Engineer: What surface does this antibody Fv cover on its target, an NYN domain-containing protein from Acidobacteriota?

The target is: MGYLIDGNNLMKTLGVNTRKALLDKLFGLAKLKQVSVVFDGGEENFFPHGSSYKGIKVFYSRNSDADSFIKSFVEGSKERHTLVVVTSDLELASYCRRCGAKTISTKDFSSKLKKLKVEKNEKEDLTVKPEEISQWMRYFGVDEND

The starting design is: VH: QVQLQESGPGLVAPSQSLSITCTVSGFSLTSYSVNWVRQPPGKGLEWLGMITSGGSTDYNSALKSRLSISKDNSKSQVFLKMNSLHTDDTARYYCAREDWLYFDYWGQGTTLTVSS VL: DIVLTQSPASLSASVGETVTITCRASGNVKIHLAWYQQKQGKSPQLLVYYIDYLDDGVPSRFSGSGSGTQYSLKINSLQPEDFGSYYCQHTFGSPYTFGGGTKLEIK

The predicted pose of the binder on its target:
């Protein structure tokens, strides 16, 4: 399945001011895993309703809130056991786990993203290697027994 | 380049069994669920069942006792089997990829006629 | 099982008109409601998902709306390519079900 991200929650943790800035930080992960981001409120700006941005699916809660959107998705999904919900809301995280999904806090998720970006920047003078891709996959849950 | 293509026997006698194969390309069966849908001539769509990326299955309640869905991930194939065919099972049979709980790609379908 | 009742079953309209097709669910499907378009002799194609998200490439004259048990597909300023059949579908839990369909014909 992939990652289902509480977008406003992660924006706050990362200290970014725009939805674009958040999505740009997720681009590398989206090459390896399915990534979706749910934003609170309506479609306001740059990202059309229902579009993908650089391989990231973008959803809006519109007449609801992002928590309710995420709960409804997890509740109905037959794939929920392979889904990872990214949120710092403890009640939402607890609900998603009770439904059978995995969760990660926005703090822990942002730390994993930062580590992978630091490692990629250190290799900027080199050609991309298969080992680099393997490290990325390890950090973001390709091997769930580690 | 996501594609799905159904293949089946075309014509089958009543009481026999059906086997239809959905061959997929452009995506992995370990990452997406696949659904089966049929459409009798001149009628609407009927969901038959599905198989998840992990191999779990779910079926239409009315047809559950006659249906079996399986897959071979290495061959990129999903299989629909239906027992005890009736003339009412005459329909076009589709497979479809499920992405985030909606069917984004459909095969062209294959027609099954159940007739003596 | 959640039953989806579409209305009308058949609708005649002229190019340029605005039409609305409805889908009533026998239970709450939350956000898990999609619309498919099927042109005669073709496979169904995704049109709208999650109530009101348009699939890539779908013209903005299409819009979805609704909540709870009542949902609608609206087509503004009908074009010749819009004639065909329309189906709502839910994917909330088990089993998935389709509405009975709405055939949209040129007047």

Analyst: It covers a helix bearing Phe69 and Phe73, the following loop from Glu75 to Glu79, and a strand carrying Lys57 and Phe59, along with Gln34 and Arg62. Binder residues take H: or L: for the heavy or light chain, target residues have no prefix, and numbering is sequential along each chain. All structures here are modelled, and the effects on binding are computed from them, not measured.

Engineer: What does L:H32K do in CDR-L1?

Analyst: Predicted binding is improved, making this design the current lead. L:His32 lies against Ser72 and Phe73 and hydrogen-bonds to the Ser72 backbone. Lysine bonds to the backbones of Ser72, Phe73 and Glu75 and touches Phe73 and Ser77. Its amine probably suits the free carbonyls at the helix's end.

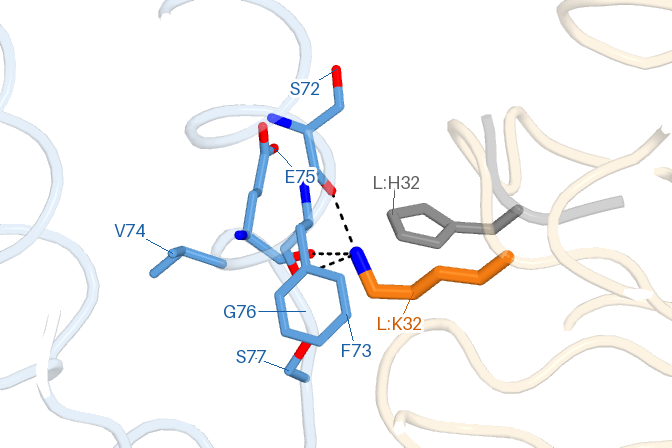
L:H32K beside Ser72, Phe73 and Glu75, with the old side chain gray, the new one orange and target residues blue. The close-ups each come from a single predicted structure, whose polar contacts are dashed; the description keeps to bonds found in a majority of the models.

Engineer: And L:Y53E, in CDR-L2?

Analyst: Predicted binding is far weaker. L:Tyr53 rests on His49, Gly50, Phe59 and Arg62 and hydrogen-bonds to the Tyr60 backbone. The glutamate cannot be placed reliably, so losing the ring's packing is only a likely explanation.

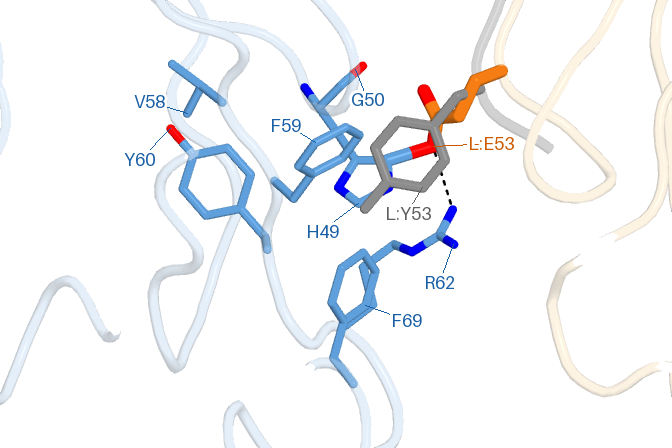
L:Y53E with His49, Phe59, Tyr60 and Arg62.

Engineer: How does L:G93R fare in CDR-L3?

Analyst: It is much less likely to bind, by the model. L:Gly93 shares a backbone hydrogen bond with Gly76. Arginine finds no lasting partner, L:Phe92 loses Glu75 and Gly76, and L:Lys32 loses Ser77. A bulky side chain seems to disrupt the close fit against this loop.

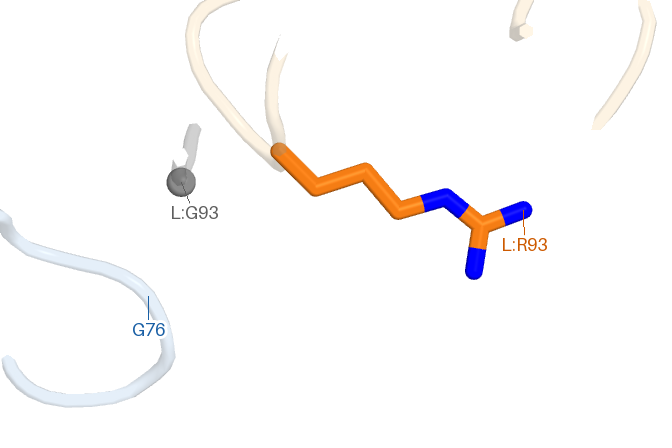
L:G93R with Gly76.

Engineer: What about H:W100K, in CDR-H3?

Analyst: It underperforms by a wide margin in silico. H:Trp100 spreads across a largely nonpolar patch including Met1, Leu4, Val35, Phe73 and Leu83. Lysine keeps only Phe73, and H:Asp99 loses its bond to Gln34. A slender, charged chain presumably cannot replace the broad ring.

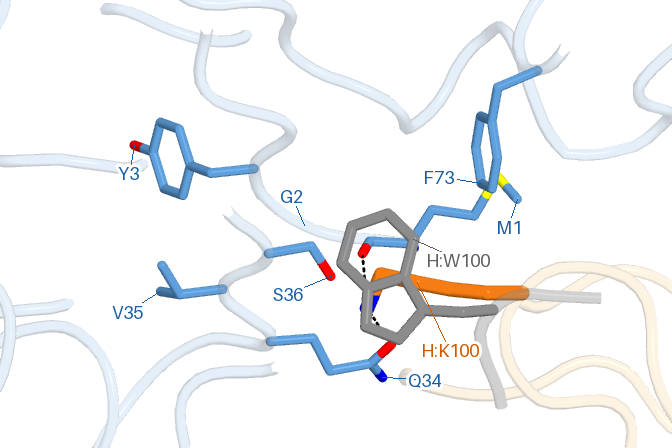
H:W100K with Met1, Gln34, Val35 and Phe73.

Engineer: What happens with L:Y53M?

Analyst: Predicted binding is reduced. Methionine touches His49 and Phe69 but gives up tyrosine's contacts with Gly50, Phe59, Tyr60 and Arg62. Hydrophobicity alone appears insufficient here.

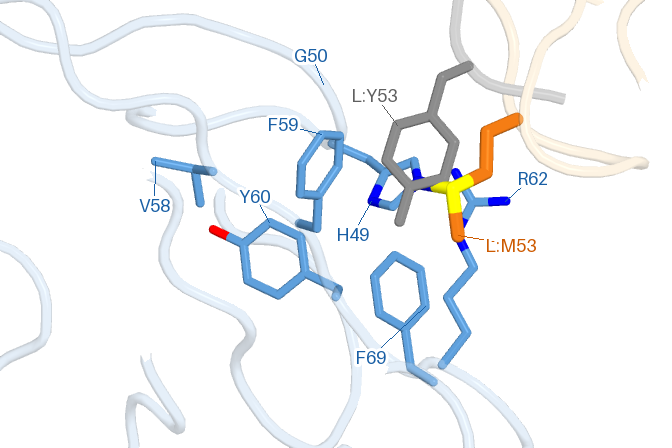
L:Y53M with His49, Phe59 and Phe69.

Engineer: And H:M50D + H:D58E, in CDR-H2?

Analyst: Predicted binding is essentially unchanged, so the pair is not kept. Both positions still touch Lys78, but the salt bridge passes from H:Asp58 to H:Asp50. This may be an even trade, though neither change is assessed alone.

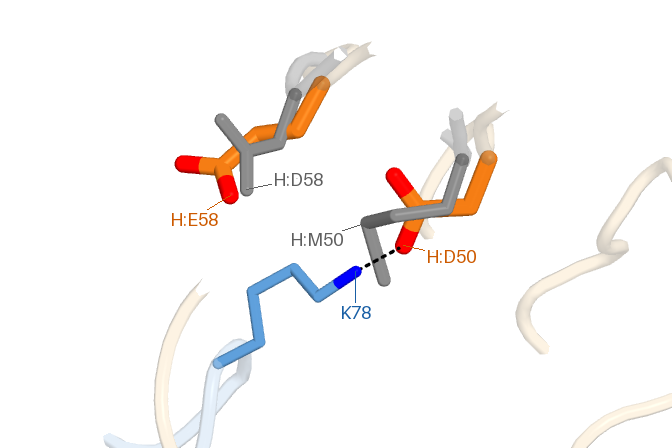
H:M50D + H:D58E with Lys78.

Engineer: How about L:D52Q + L:Y53I?

Analyst: That design is predicted to bind more weakly. L:Asp52 forms a salt bridge with Arg62, which glutamine only grazes. Isoleucine keeps His49, Gly50 and Phe59 but loses Arg62 and the Tyr60 bond. Either change could be responsible.

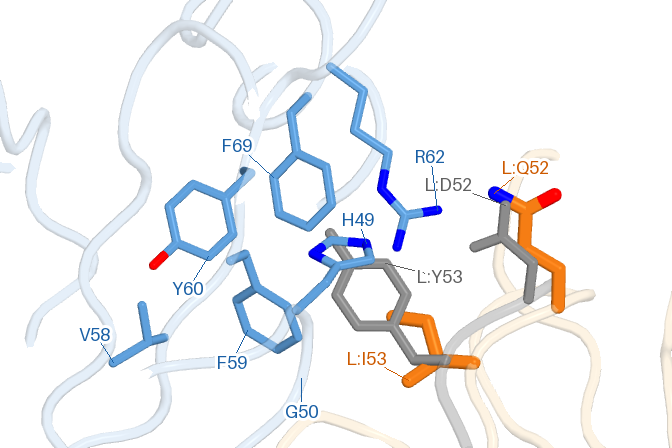
L:D52Q + L:Y53I with Phe59, Tyr60 and Arg62.

Engineer: What comes of L:L54A?

Analyst: It performs about the same in silico, and the current lead stays. Leucine only brushes His49 and Gly50, so trimming it probably costs little. The alanine backbone bonds to His49, while L:Tyr49 loses its bond to Gly50.

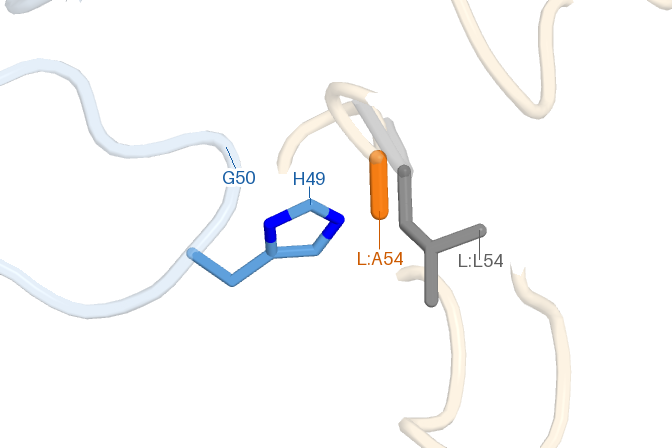
L:L54A with His49 and Gly50.

Engineer: And H:Y32D, in CDR-H1?

Analyst: Predicted binding is weaker. Tyrosine's packing against Gln34 gives way to a hydrogen bond, and H:Trp100 loses Val35. The new bond apparently does not repay the lost packing.

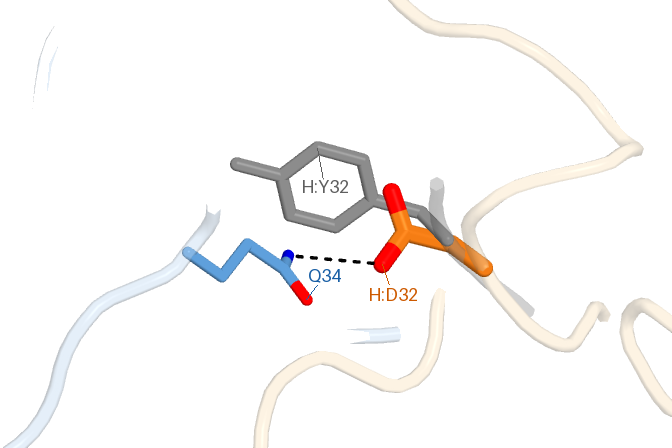
H:Y32D with Gln34.

Engineer: What does L:Y53N do?

Analyst: It underperforms in silico. Asparagine hydrogen-bonds to His49 and Arg62 but lacks tyrosine's hold on Gly50, Phe59 and Tyr60. Contacts elsewhere with Gln34, Val35 and Ser77 also slip, which may contribute.

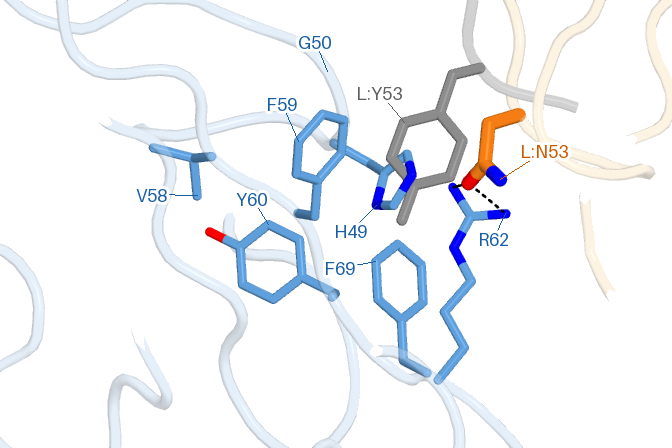
L:Y53N with His49, Phe59 and Arg62.

Engineer: And L:Y53S?

Analyst: It is less likely to bind than the current lead, by the model. Serine also bonds to His49 and Arg62 while leaving Phe59 and Tyr60. Together, the replacements suggest that tyrosine's value lies in combining broad packing with a bond to the strand's backbone.

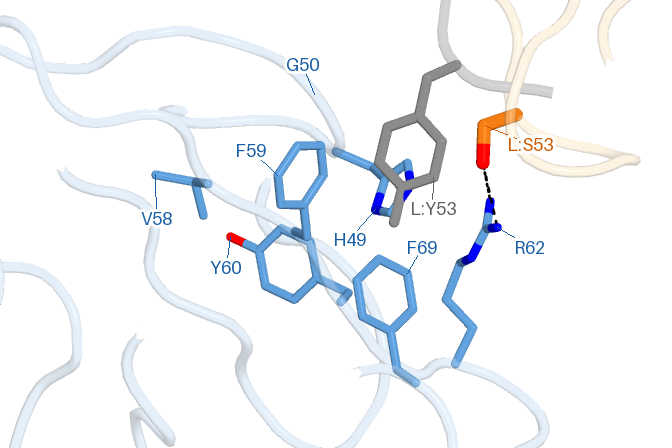
L:Y53S with His49, Tyr60 and Arg62.

Engineer: How does H:S33N fare in CDR-H1?

Analyst: Predicted binding is reduced. Both residues hydrogen-bond to Glu79, but with asparagine, H:Ser53 loses its bonds to that glutamate and H:Leu101 loses Ser77. The larger side chain may upset the shared grip on Glu79.

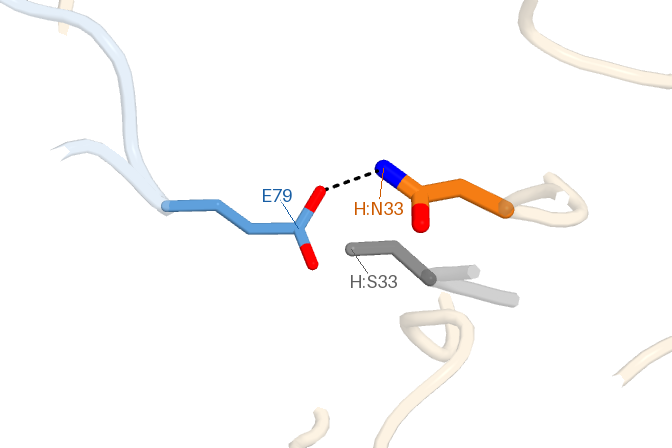
H:S33N with Glu79.

Engineer: What about H:D99Y, in CDR-H3?

Analyst: Predicted binding is about level, so aspartate stays. Its hydrogen bond to Gln34 and salt bridge with Lys57 become packing against both. New bonds from H:Ser31 to Gln34 and L:Tyr49 to Lys57 may compensate.

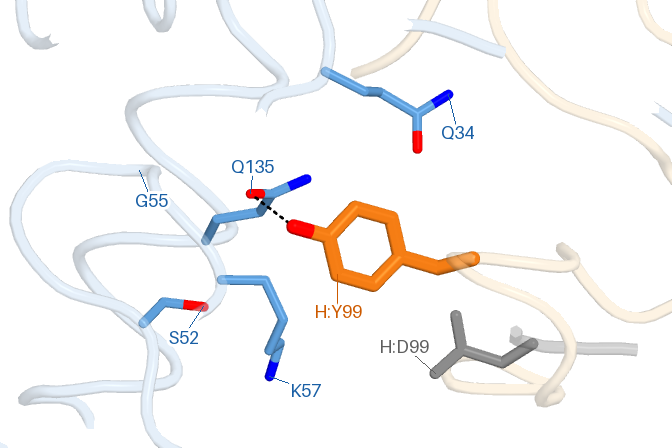
H:D99Y with Gln34 and Lys57.

Engineer: And H:W100Y + L:Y50F?

Analyst: This design is predicted to bind more tightly and becomes the current lead. H:Tyr100 keeps tryptophan's contacts with Gln34, Phe73 and Leu83, sheds others such as Met1 and Leu4, and adds hydrogen bonds to the Gly2 backbone and to Thr82's backbone and side chain. L:Phe50, in CDR-L2, touches Phe59, Phe69 and Phe73 just as tyrosine does. H:Asp99 loses its bonds to Gln34 and Lys57. A ring that both packs and bonds could explain the gain, but the two changes cannot be credited separately.

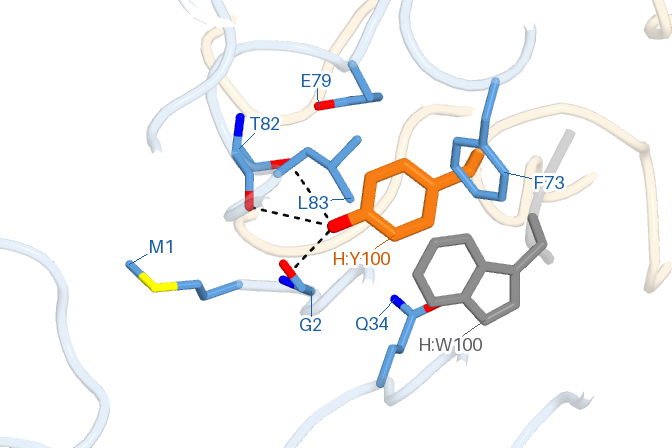
H:W100Y with Gly2, Phe73, Thr82 and Leu83.

Engineer: What happens with H:L101D, in CDR-H3?

Analyst: It outperforms the current lead in silico and takes its place. Leucine leans on Phe73, whereas aspartate touches and hydrogen-bonds to Ser77. H:Asp99 regains its Gln34 bond, though L:Phe50 loses Phe69. A polar partner for the loop seems worth more than further packing on Phe73.

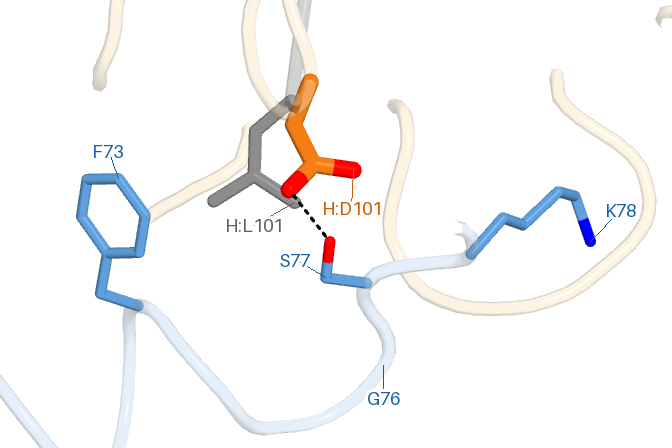
H:L101D with Phe73 and Ser77.

Engineer: How about H:D99L + L:D55I?

Analyst: Predicted binding is weaker. Leucine touches Gln34 without aspartate's hydrogen bond, H:Tyr32 loses Gln34, and H:Tyr100 loses its bond to the Thr82 backbone. In CDR-L2, both L:Asp55 and its replacement hardly reach the target. The heavy-chain losses are a plausible cause, but neither change is isolated.

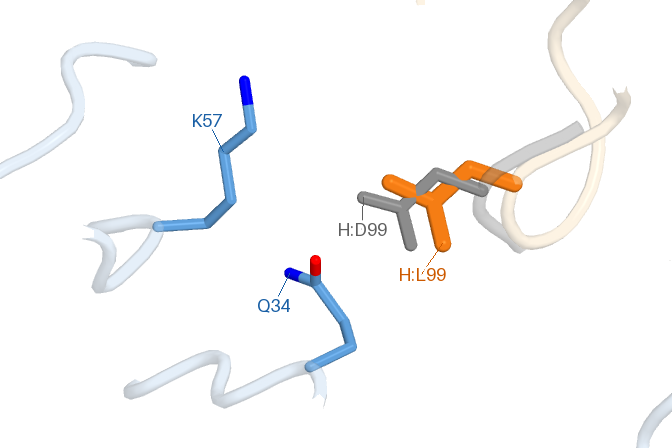
H:D99L with Gln34 and Lys57.

Engineer: And H:D58N?

Analyst: Predicted binding is roughly unchanged, and the change is not kept. Asparagine lies against Lys78 as aspartate does but forms no salt bridge, suggesting that this charge pair adds little.

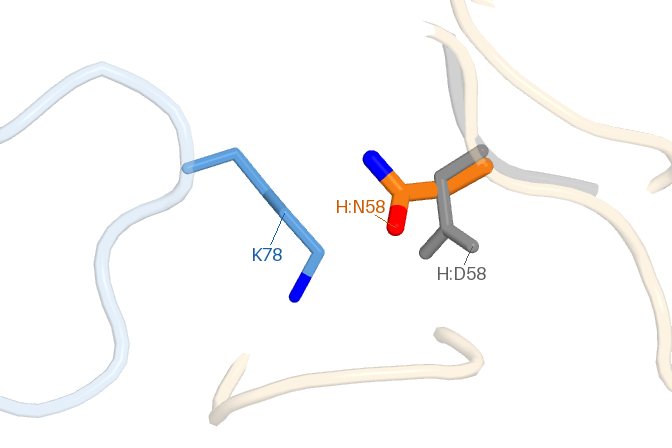
H:D58N with Lys78.

Engineer: Which design is best overall?

Analyst: The one carrying L:H32K + H:W100Y + L:Y50F + H:L101D. Its predicted binding is far stronger than the starting design's, and its interface is modelled with confidence.

Its sequence is: VH: QVQLQESGPGLVAPSQSLSITCTVSGFSLTSYSVNWVRQPPGKGLEWLGMITSGGSTDYNSALKSRLSISKDNSKSQVFLKMNSLHTDDTARYYCAREDYDYFDYWGQGTTLTVSS VL: DIVLTQSPASLSASVGETVTITCRASGNVKIKLAWYQQKQGKSPQLLVYFIDYLDDGVPSRFSGSGSGTQYSLKINSLQPEDFGSYYCQHTFGSPYTFGGGTKLEIK

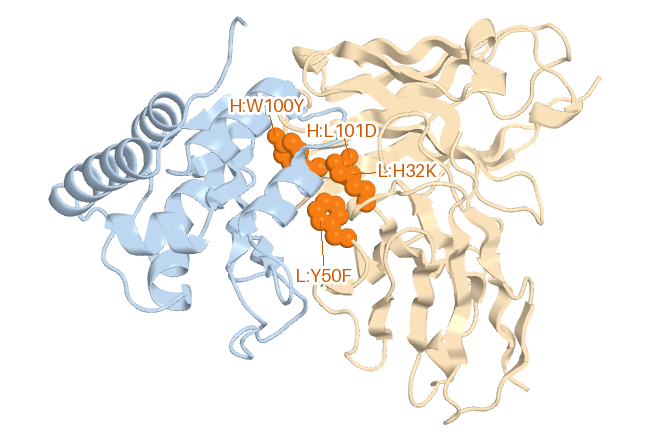
The final complex, with the target pale blue, the binder pale orange and side chains that differ from the start as orange spheres.

Engineer: So what does this target want from a binder?

Analyst: The predictions favor aromatic packing combined with well-placed hydrogen bonds, often to the target's backbone. That means H:Tyr100 reaching Gly2 and Thr82, L:Tyr53 along Phe59 and Tyr60, and H:Tyr32 on Gln34, with L:Phe50 lying against the target's phenylalanines. Around the helix's end and the following loop, they favor L:Lys32 for the backbone, H:Asp101 for Ser77, and the small residues L:Gly93 and H:Ser33.

They tolerate alanine for L:Leu54, tyrosine for H:Asp99, and moving or removing the Lys78 salt bridge. They disfavor enlarging L:Gly93 or H:Ser33, and replacing the rings at H:32, H:100 or L:53 with nonaromatic side chains, even where a new hydrogen bond forms.